# An antibody Fv against the Ner DNA-binding domain

The starting design is an antibody Fv that sits with both chains against the Ner winged helix-turn-helix DNA-binding domain-containing protein of Gammaproteobacteria.

Target: MMQQDWQSADIIAALKKRGTLLTAVSRNAGLASSTLTNALNRRWPKGERLIAEALGIAPEQIWPSRYR

Starting design: VH: QVQLVQSGAEVKKPGASVKVSCKASGYTFTSYAIHWVRQAPGQGLEWMGTIRPNNGKANYAQKFQGRVSMTRDTSTSTVYMELSSLRYEDTAVYYCARLLGSDEDEFGVETSRVRDYWGQGTLVTVSS VL: QSVLTQPASVSGSPGQSITISCTGTSSDFDEGDLVSWYQQHPGKAPKLMIYEVSKRASGVSSRFSGSKSGNTASLTISGLQAEDEADYYCFSLGDGFTFVFGGGTKLTVL

Co-folded model of the target and the binder:
């Protein structure tokens, strides 16, 4: 299976399936509600790890292109 | 009206432990991180750690790793900070704080108002 | 663990502009742009002024502005007023999801 970065919509949907939202993940990490959106838009390893933790998977599974 | 109300002042001997409580009200407790910050007399602010009330996970400053424990009780909307093996230099005011977050309106919906909220502080004195 | 580096004190006259610097490591000042500034008057709890480098908290005067270049963040206060006399702390997210304060800067208005 070819490794592709997840689309932002798929990340958001996966968070919803786990009973949370990207804004909630951000607030619970002590950040502003919109801050983790920055990890969707650009390489930011700390933000990527926060999102990946919320999804229960490694960040390189979500963004293979950022971890090559 | 967001409030963080802390337990009262404590006097402890070196080697003892202290547990400070912080009761939150006026907002959705599980939606915002709570930080613990201390300030020794005449000194600057020192970040100790963060507790995530939604899942109870905490992150600690390296300096306190191994002697600090942060917990929460969602049924009482309360967070706790326990510091063990107390030393004289642990004498400080200990604050719980929501260091960053959007305010909520009367229906619990986020507004555009971003600000912080601090507890009143708890003086812990370590003295023999 | 690391402390963000700030000058111990700065001073200015009413009406002037002053700038307080805050220097960290690349791990303190990463791609997230998460620098905040807190003001503390004597005997009071701190108050958030600036977050995410340059965003003002609610109710904070436009006289307060923030910026970052490389590993140095700056807080600028224009139109200096007596009530601006306080301690100022920068704050950022460091490694391992641990936060860190700067050492603090005492601002004196002469």
């Amino acid at each position: 299976m070819m490794q592709q970065d997840w689309q932002s919509a798929d990340i958001i949907a996966a968070l919803k399936k786990r009973g949370t939202l990207l804004t909630a993940v951000s607030r619970n990490a002590g950040l502003a509600s919109s801050t983790l959106t920055n990890a969707l838009n650009r390489r930011w390893p700390k933000g990527e790890r926060l999102i990946a933790e919320a999804l229960g998977i490694a960040p390189e599974q979500i963004w293979p292109s950022r971890y090559r | 009206q967001v409030q963080l109300v802390q337990s009262g002042a404590e006097v402890k001997k070196p080697g003892a432990s202290v547990k400070v409580s912080c009761k939150a009200s006026g907002y959705t407790f599980t939606s915002y991180a709570i930080h613990w910050v201390r300030q020794a007399p005449g000194q600057g602010l020192e970040w100790m750690g963060t507790i995530r009330p939604n899942n109870g996970k905490a992150n600690y400053a390296q300096k306190f790793q191994g002697r600090v424990s942060m917990t929460r009780d969602t049924s009482t909307s309360t967070v706790y900070m326990e510091l063990s093996s107390l030393r004289y230099e642990d004498t400080a005011v200990y604050y719980c704080a929501r260091l960053l977050g959007s305010d909520e309106d009367e229906f619990g919906v986020e507004t555009s108002r971003v600000r912080d909220y601090w507890g009143q502080g708890t003086l812990v004195t370590v003295s023999s | 663990q690391s402390v963000l580096t700030q000058p111990a004190s700065v001073s200015g006259s009413p009406g002037q502009s002053i700038t307080i610097s805050c220097t960290g490591t690349s791990s303190d000042f990463d791609e997230g742009d998460l620098v905040s500034w807190y003001q503390q008057h004597p005997g009071k709890a701190p108050k958030l002024m600036i977050y995410e480098v340059s965003k003002r908290a609610s109710g904070v005067s436009s006289r307060f502005s923030g910026s970052k270049s490389g590993n140095t963040a700056s807080l600028t206060i224009s139109g200096l007023q007596a009530e601006d006399e306080a301690d100022y702390y920068c704050f950022s997210l460091g490694d391992g999801f641990t936060f860190v304060f700067g050492g603090g800067t005492k601002l004196t208005v002469l």

Numbering is sequential along each chain and follows no antibody scheme. The heavy chain meets target R27, N28, L31 to S33, and E53, while the light chain gathers mainly around target W44 and K46. All structures and binding effects here are computed, and none has been measured. Each variant is made from the baseline, the best design so far, and compared with it.

## Around target R27 to A32

Problem 1. What does heavy Y32→E do in CDR-H1?

Solution. Predicted affinity increases. The tyrosine rests against target R27, and glutamate keeps that contact while adding a salt bridge. Heavy A33 also settles against target N28. Charge pairing plausibly explains the gain, and this variant becomes the baseline.

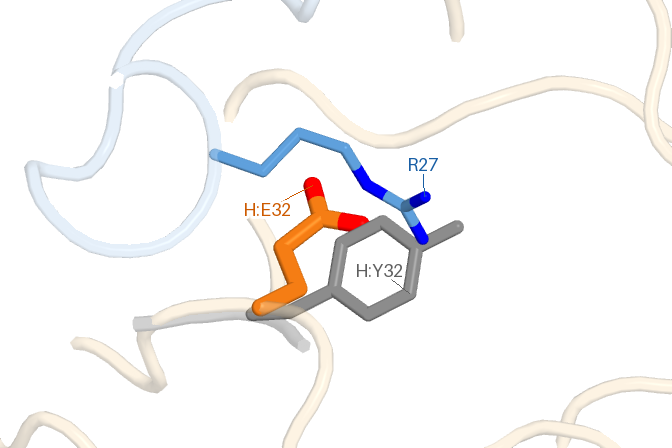
Heavy Y32→E beside target R27, with the old side chain gray, the new one orange and target residues blue. The close-ups each come from a single predicted structure, whose polar contacts are dashed; a bond that most other predictions lack is treated as absent in the text.

Problem 2. How does heavy S31→L + light F99→L fare?

Solution. The pair is predicted to weaken binding. Heavy position 31 trades a hydrogen bond to target R27 for a backbone bond to target N28. In CDR-L3, leucine loses the phenylalanine's contact with target G30 and L31. The salt bridge from heavy K57 to target E53 also goes. This variant alone cannot apportion the loss.

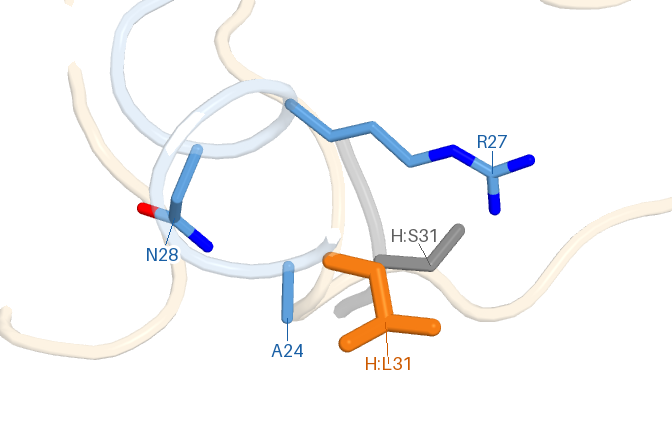
Heavy S31→L with target A24, R27 and N28.

Problem 3. What follows from heavy L100→G in CDR-H3?

Solution. Predicted affinity decreases sharply. Leucine lies against target L31, whereas glycine only grazes target L31 and A32. Removing the side chain probably leaves this nonpolar patch poorly covered, and may also loosen the loop.

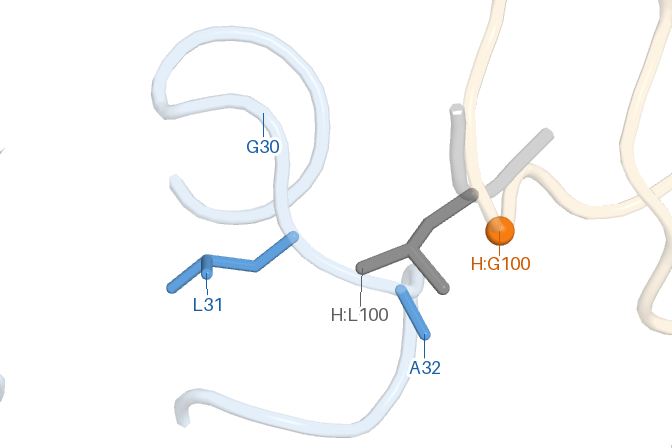
Heavy L100→G with target G30, L31 and A32.

Problem 4. Does heavy R52→K in CDR-H2 change anything?

Solution. Predicted affinity is about the same, and the baseline stays. Lysine still touches target N28 but lacks arginine's hydrogen bond to that residue's backbone and its salt bridge to target E53. Those bonds seem to add little net benefit.

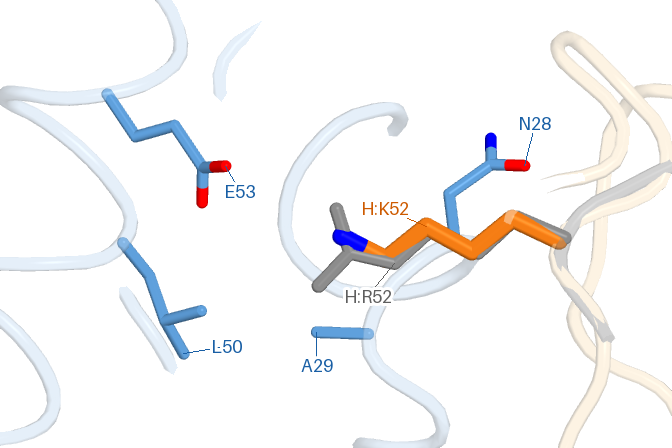
Heavy R52→K with target N28, A29, L50 and E53.

Problem 5. What does light F99→L do alone?

Solution. This variant is expected to be a much weaker binder. Contact with target G30 and L31 disappears again, suggesting that leucine lacks the ring's reach. Since variant 2 suffers less, heavy S31→L may partly compensate there.

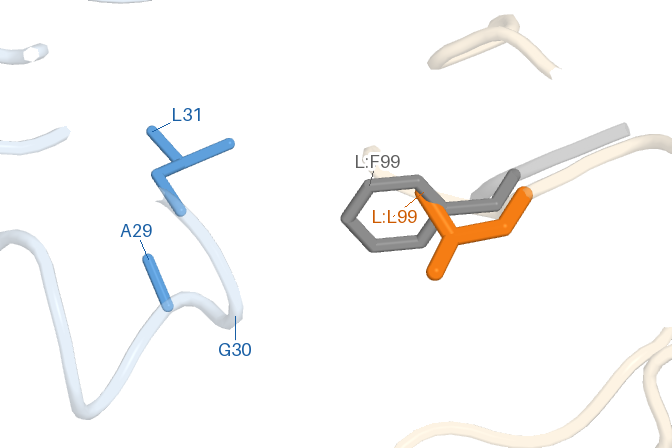
Light F99→L with target A29, G30 and L31.

## The light loops at target W44 and K46

Problem 6. What comes of heavy H35→Y + light D30→E + light Y51→F?

Solution. It is predicted to bind far worse. Heavy Y35 gains a hydrogen bond to the backbone of target G30, and light F51, in the framework, stays against target A32. Light E30, however, loses the aspartate's hydrogen bond to target W44 and salt bridge to target K46, and nearby CDR-L1 backbone bonds vanish. The longer acid may fit badly despite its unchanged charge, though no edit is isolated.

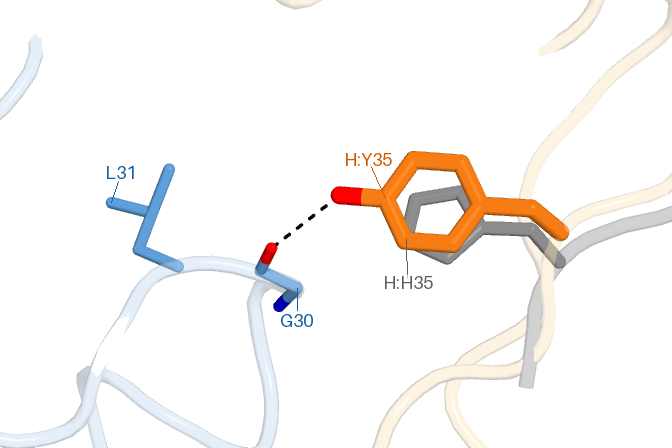
Heavy H35→Y with target G30 and L31.

Problem 7. How does light D30→L + light G32→N + light D95→R compare?

Solution. Predicted affinity decreases greatly. Light N32 bonds to target R42 and leans on target W44, while light position 95 remains marginal. Leucine cannot replace the polar contacts of light D30, and backbone bonds to target R42 and K46 are lost too. These losses probably outweigh the new contacts.

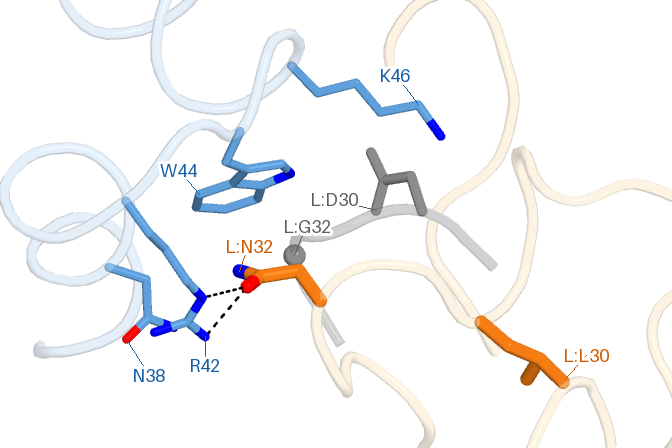
Light G32→N + light D30→L with target N38, R42, W44 and K46.

Problem 8. What is the effect of light S27→N + light F97→I + light F99→D?

Solution. The combination is predicted to weaken binding severely. All three positions disengage: light 27 from target K46, light 97 from target L50, and light 99 from target G30 and L31. Light D33 takes over the salt bridge to target K46 as light D30 shifts to target R43. Losing both CDR-L3 rings is a likely cost.

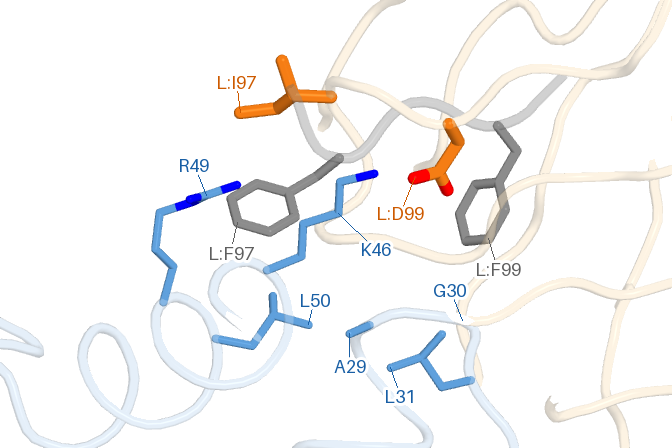
Light F97→I + light F99→D with target A29 to L31, K46, R49 and L50.

Problem 9. Where does light S27→D + light G32→P lead?

Solution. This is expected to be a weaker binder. Light D27 keeps the backbone bond to target K46, and proline meets target N38 and W44 more closely than glycine does. Yet hydrogen bonds from light D30 to target W44 and light E31 to target R42 break, perhaps because proline constrains the loop.

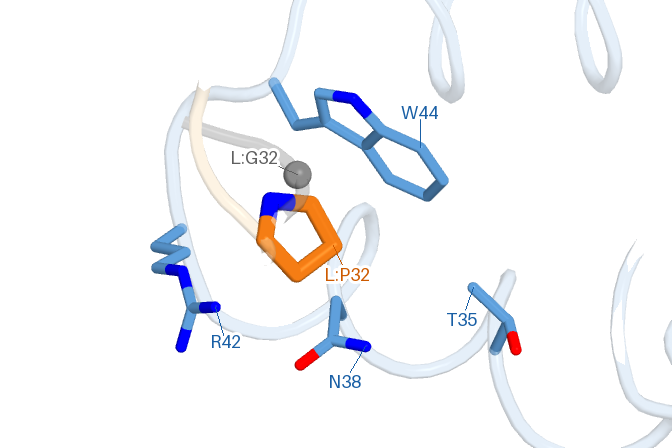
Light G32→P with target T35, N38, R42 and W44.

Problem 10. What about light G32→S?

Solution. Predicted affinity decreases steeply. Neither residue makes much contact itself, but light D30 lets go of target W44 and no longer lies against target K46. Light S27 loses its bond to that lysine, which gains a salt bridge with light D28. Glycine may permit a loop shape that serine, proline and asparagine each disturb.

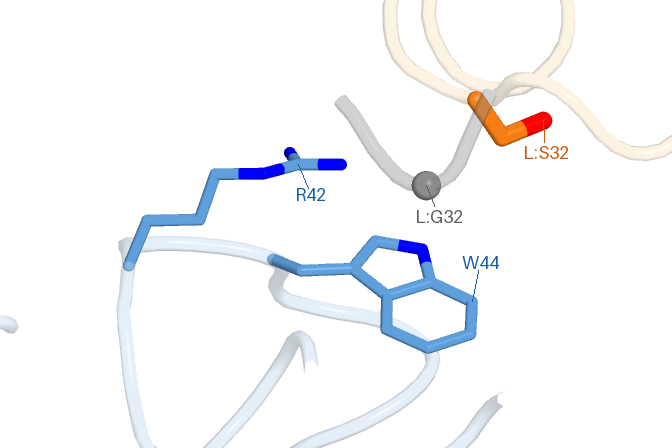
Light G32→S with target R42 and W44.

## Both chains around target G30, W44 and L50

Problem 11. What happens with heavy E32→Y + heavy A33→G + light L34→D?

Solution. Together they are predicted to strengthen binding, and all three enter the baseline. Heavy position 32 gives up its salt bridge to target R27, heavy G33 keeps the backbone bond to that arginine, and light D34 rests on target W44 as leucine did. Heavy H35 now bonds to the backbone of target G30, and light E52 to target S34, while light S27 and D30 lose contacts. The gain may reflect a resettled interface that depends less on light D30.

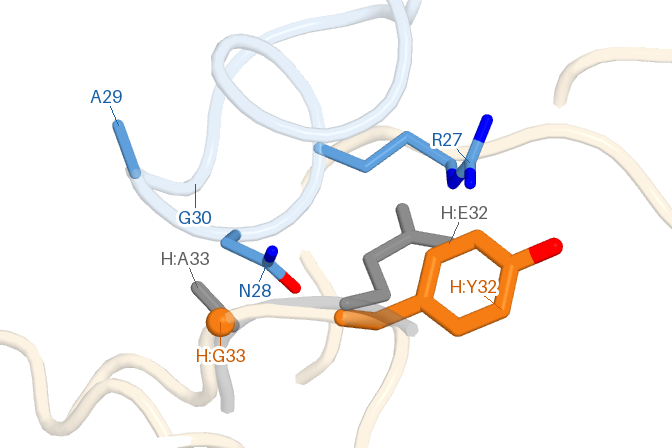
Heavy A33→G + heavy E32→Y with target R27 to G30.

Problem 12. What does heavy G33→A do to this baseline?

Solution. The variant is predicted to bind worse. The backbone bond to target R27 survives, but heavy H35 parts from target G30. The added methyl may hinder that approach in this setting.

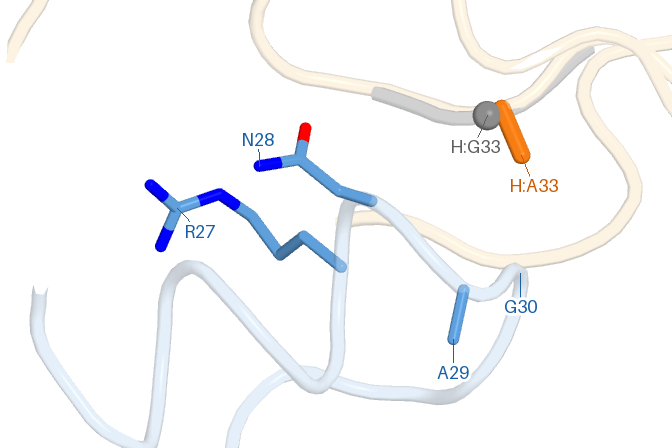
Heavy G33→A with target R27 to G30.

Problem 13. How does light F97→I fare alone?

Solution. Predicted affinity decreases. Phenylalanine spans target R49, L50 and E53 along a helix, while isoleucine reaches only target L50. The broad ring appears to cover this surface better than a short, branched side chain.

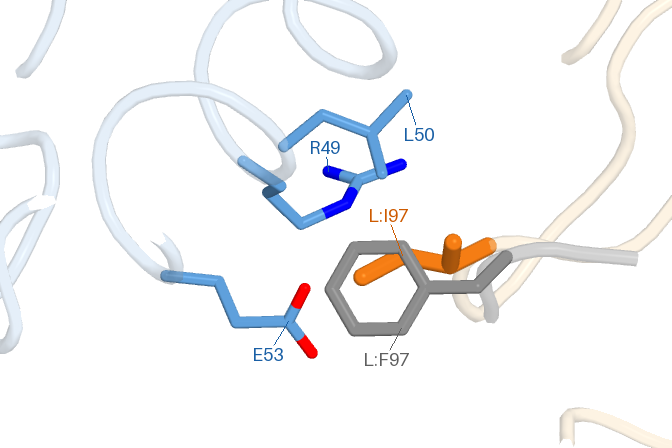
Light F97→I with target R49, L50 and E53.

Problem 14. What results from light D34→S + light F99→Y?

Solution. A much weaker binder is expected. Serine gives up the contact with target W44. Tyrosine stays on target L31 and adds hydrogen bonds to the backbone of target A29 and G30. Light S27 and D30 regain bonds, but light L93 leaves target W44 and light F97 leaves target E53. The extra polar bonds apparently cannot repay the lost packing, and either edit could be responsible.

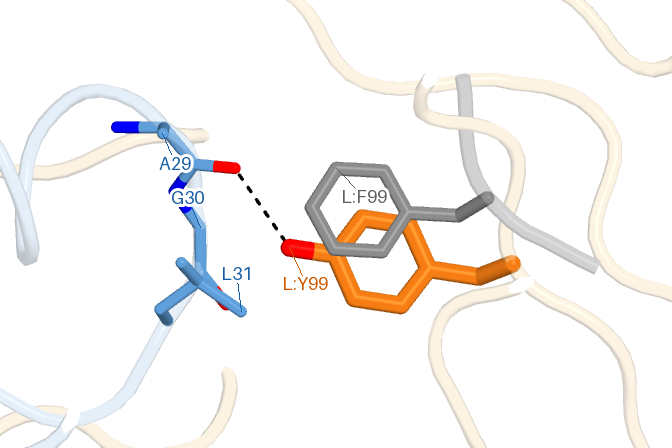
Light F99→Y with target A29, G30 and L31.

Problem 15. How does heavy G33→A + light D28→N compare?

Solution. It is predicted to bind better and becomes the baseline. Light N28 makes a backbone hydrogen bond with target K46, which the aspartate only brushes. Heavy A33 keeps its backbone bond to target R27, although heavy E110 loses its salt bridge there. Because the alanine edit alone is unfavorable in variant 12, the gain points to light D28→N. Heavy H35 also holds target G30 here, so alanine does not always prevent that contact.

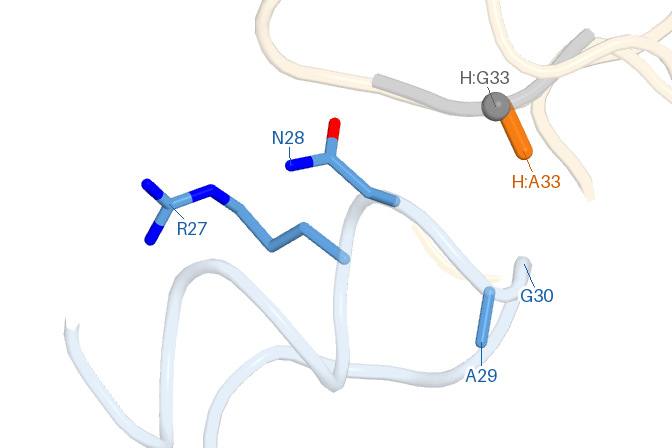
Heavy G33→A beside target R27, N28, A29 and G30.

Problem 16. What does heavy Y32→E + light L93→Y do?

Solution. The pair is predicted to weaken binding. Light Y93 reaches target L31 and L50 and stays on target K46, but abandons target W44. Heavy E32 touches target R27 without the salt bridge seen in variant 1, and heavy K57 loses its own to target E53. The bulkier CDR-L3 residue may shift the fit, though the edits are not separated.

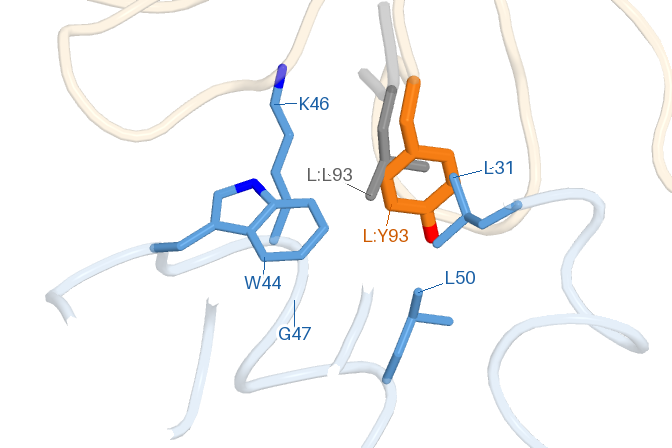
Light L93→Y with target L31, W44, K46, G47 and L50.

## The whole interface

Variant 15 is the best overall and is predicted to bind far better than the starting design. Both accepted heavy-chain changes have reverted, leaving only light D28→N + light L34→D.

Final design: VH: QVQLVQSGAEVKKPGASVKVSCKASGYTFTSYAIHWVRQAPGQGLEWMGTIRPNNGKANYAQKFQGRVSMTRDTSTSTVYMELSSLRYEDTAVYYCARLLGSDEDEFGVETSRVRDYWGQGTLVTVSS VL: QSVLTQPASVSGSPGQSITISCTGTSSNFDEGDDVSWYQQHPGKAPKLMIYEVSKRASGVSSRFSGSKSGNTASLTISGLQAEDEADYYCFSLGDGFTFVFGGGTKLTVL

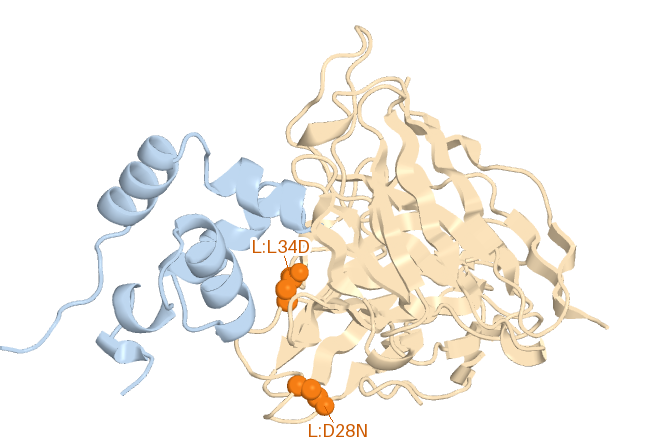
The final complex, with the target pale blue, the binder pale orange and side chains that differ from the start as orange spheres.

The predictions favor nonpolar cover over target G30 to A32, supplied by heavy L100 and light F99, and a broad ring at light F97 across target R49, L50 and E53. Heavy Y32 and the backbone of heavy A33 hold target R27, and heavy H35 bonds to target G30. Glutamate at heavy 32 helps in the starting context, while heavy 52 accepts arginine or lysine.

Around target W44 and K46, the predictions favor packing from light D34 and L93, polar contacts from light N28 and D33, and glycine at light 32. They argue against shrinking the nonpolar contacts, replacing that glycine, or changing light D30 while it holds these two target residues. Added hydrogen bonds are no guarantee of a predicted gain when neighboring contacts are lost.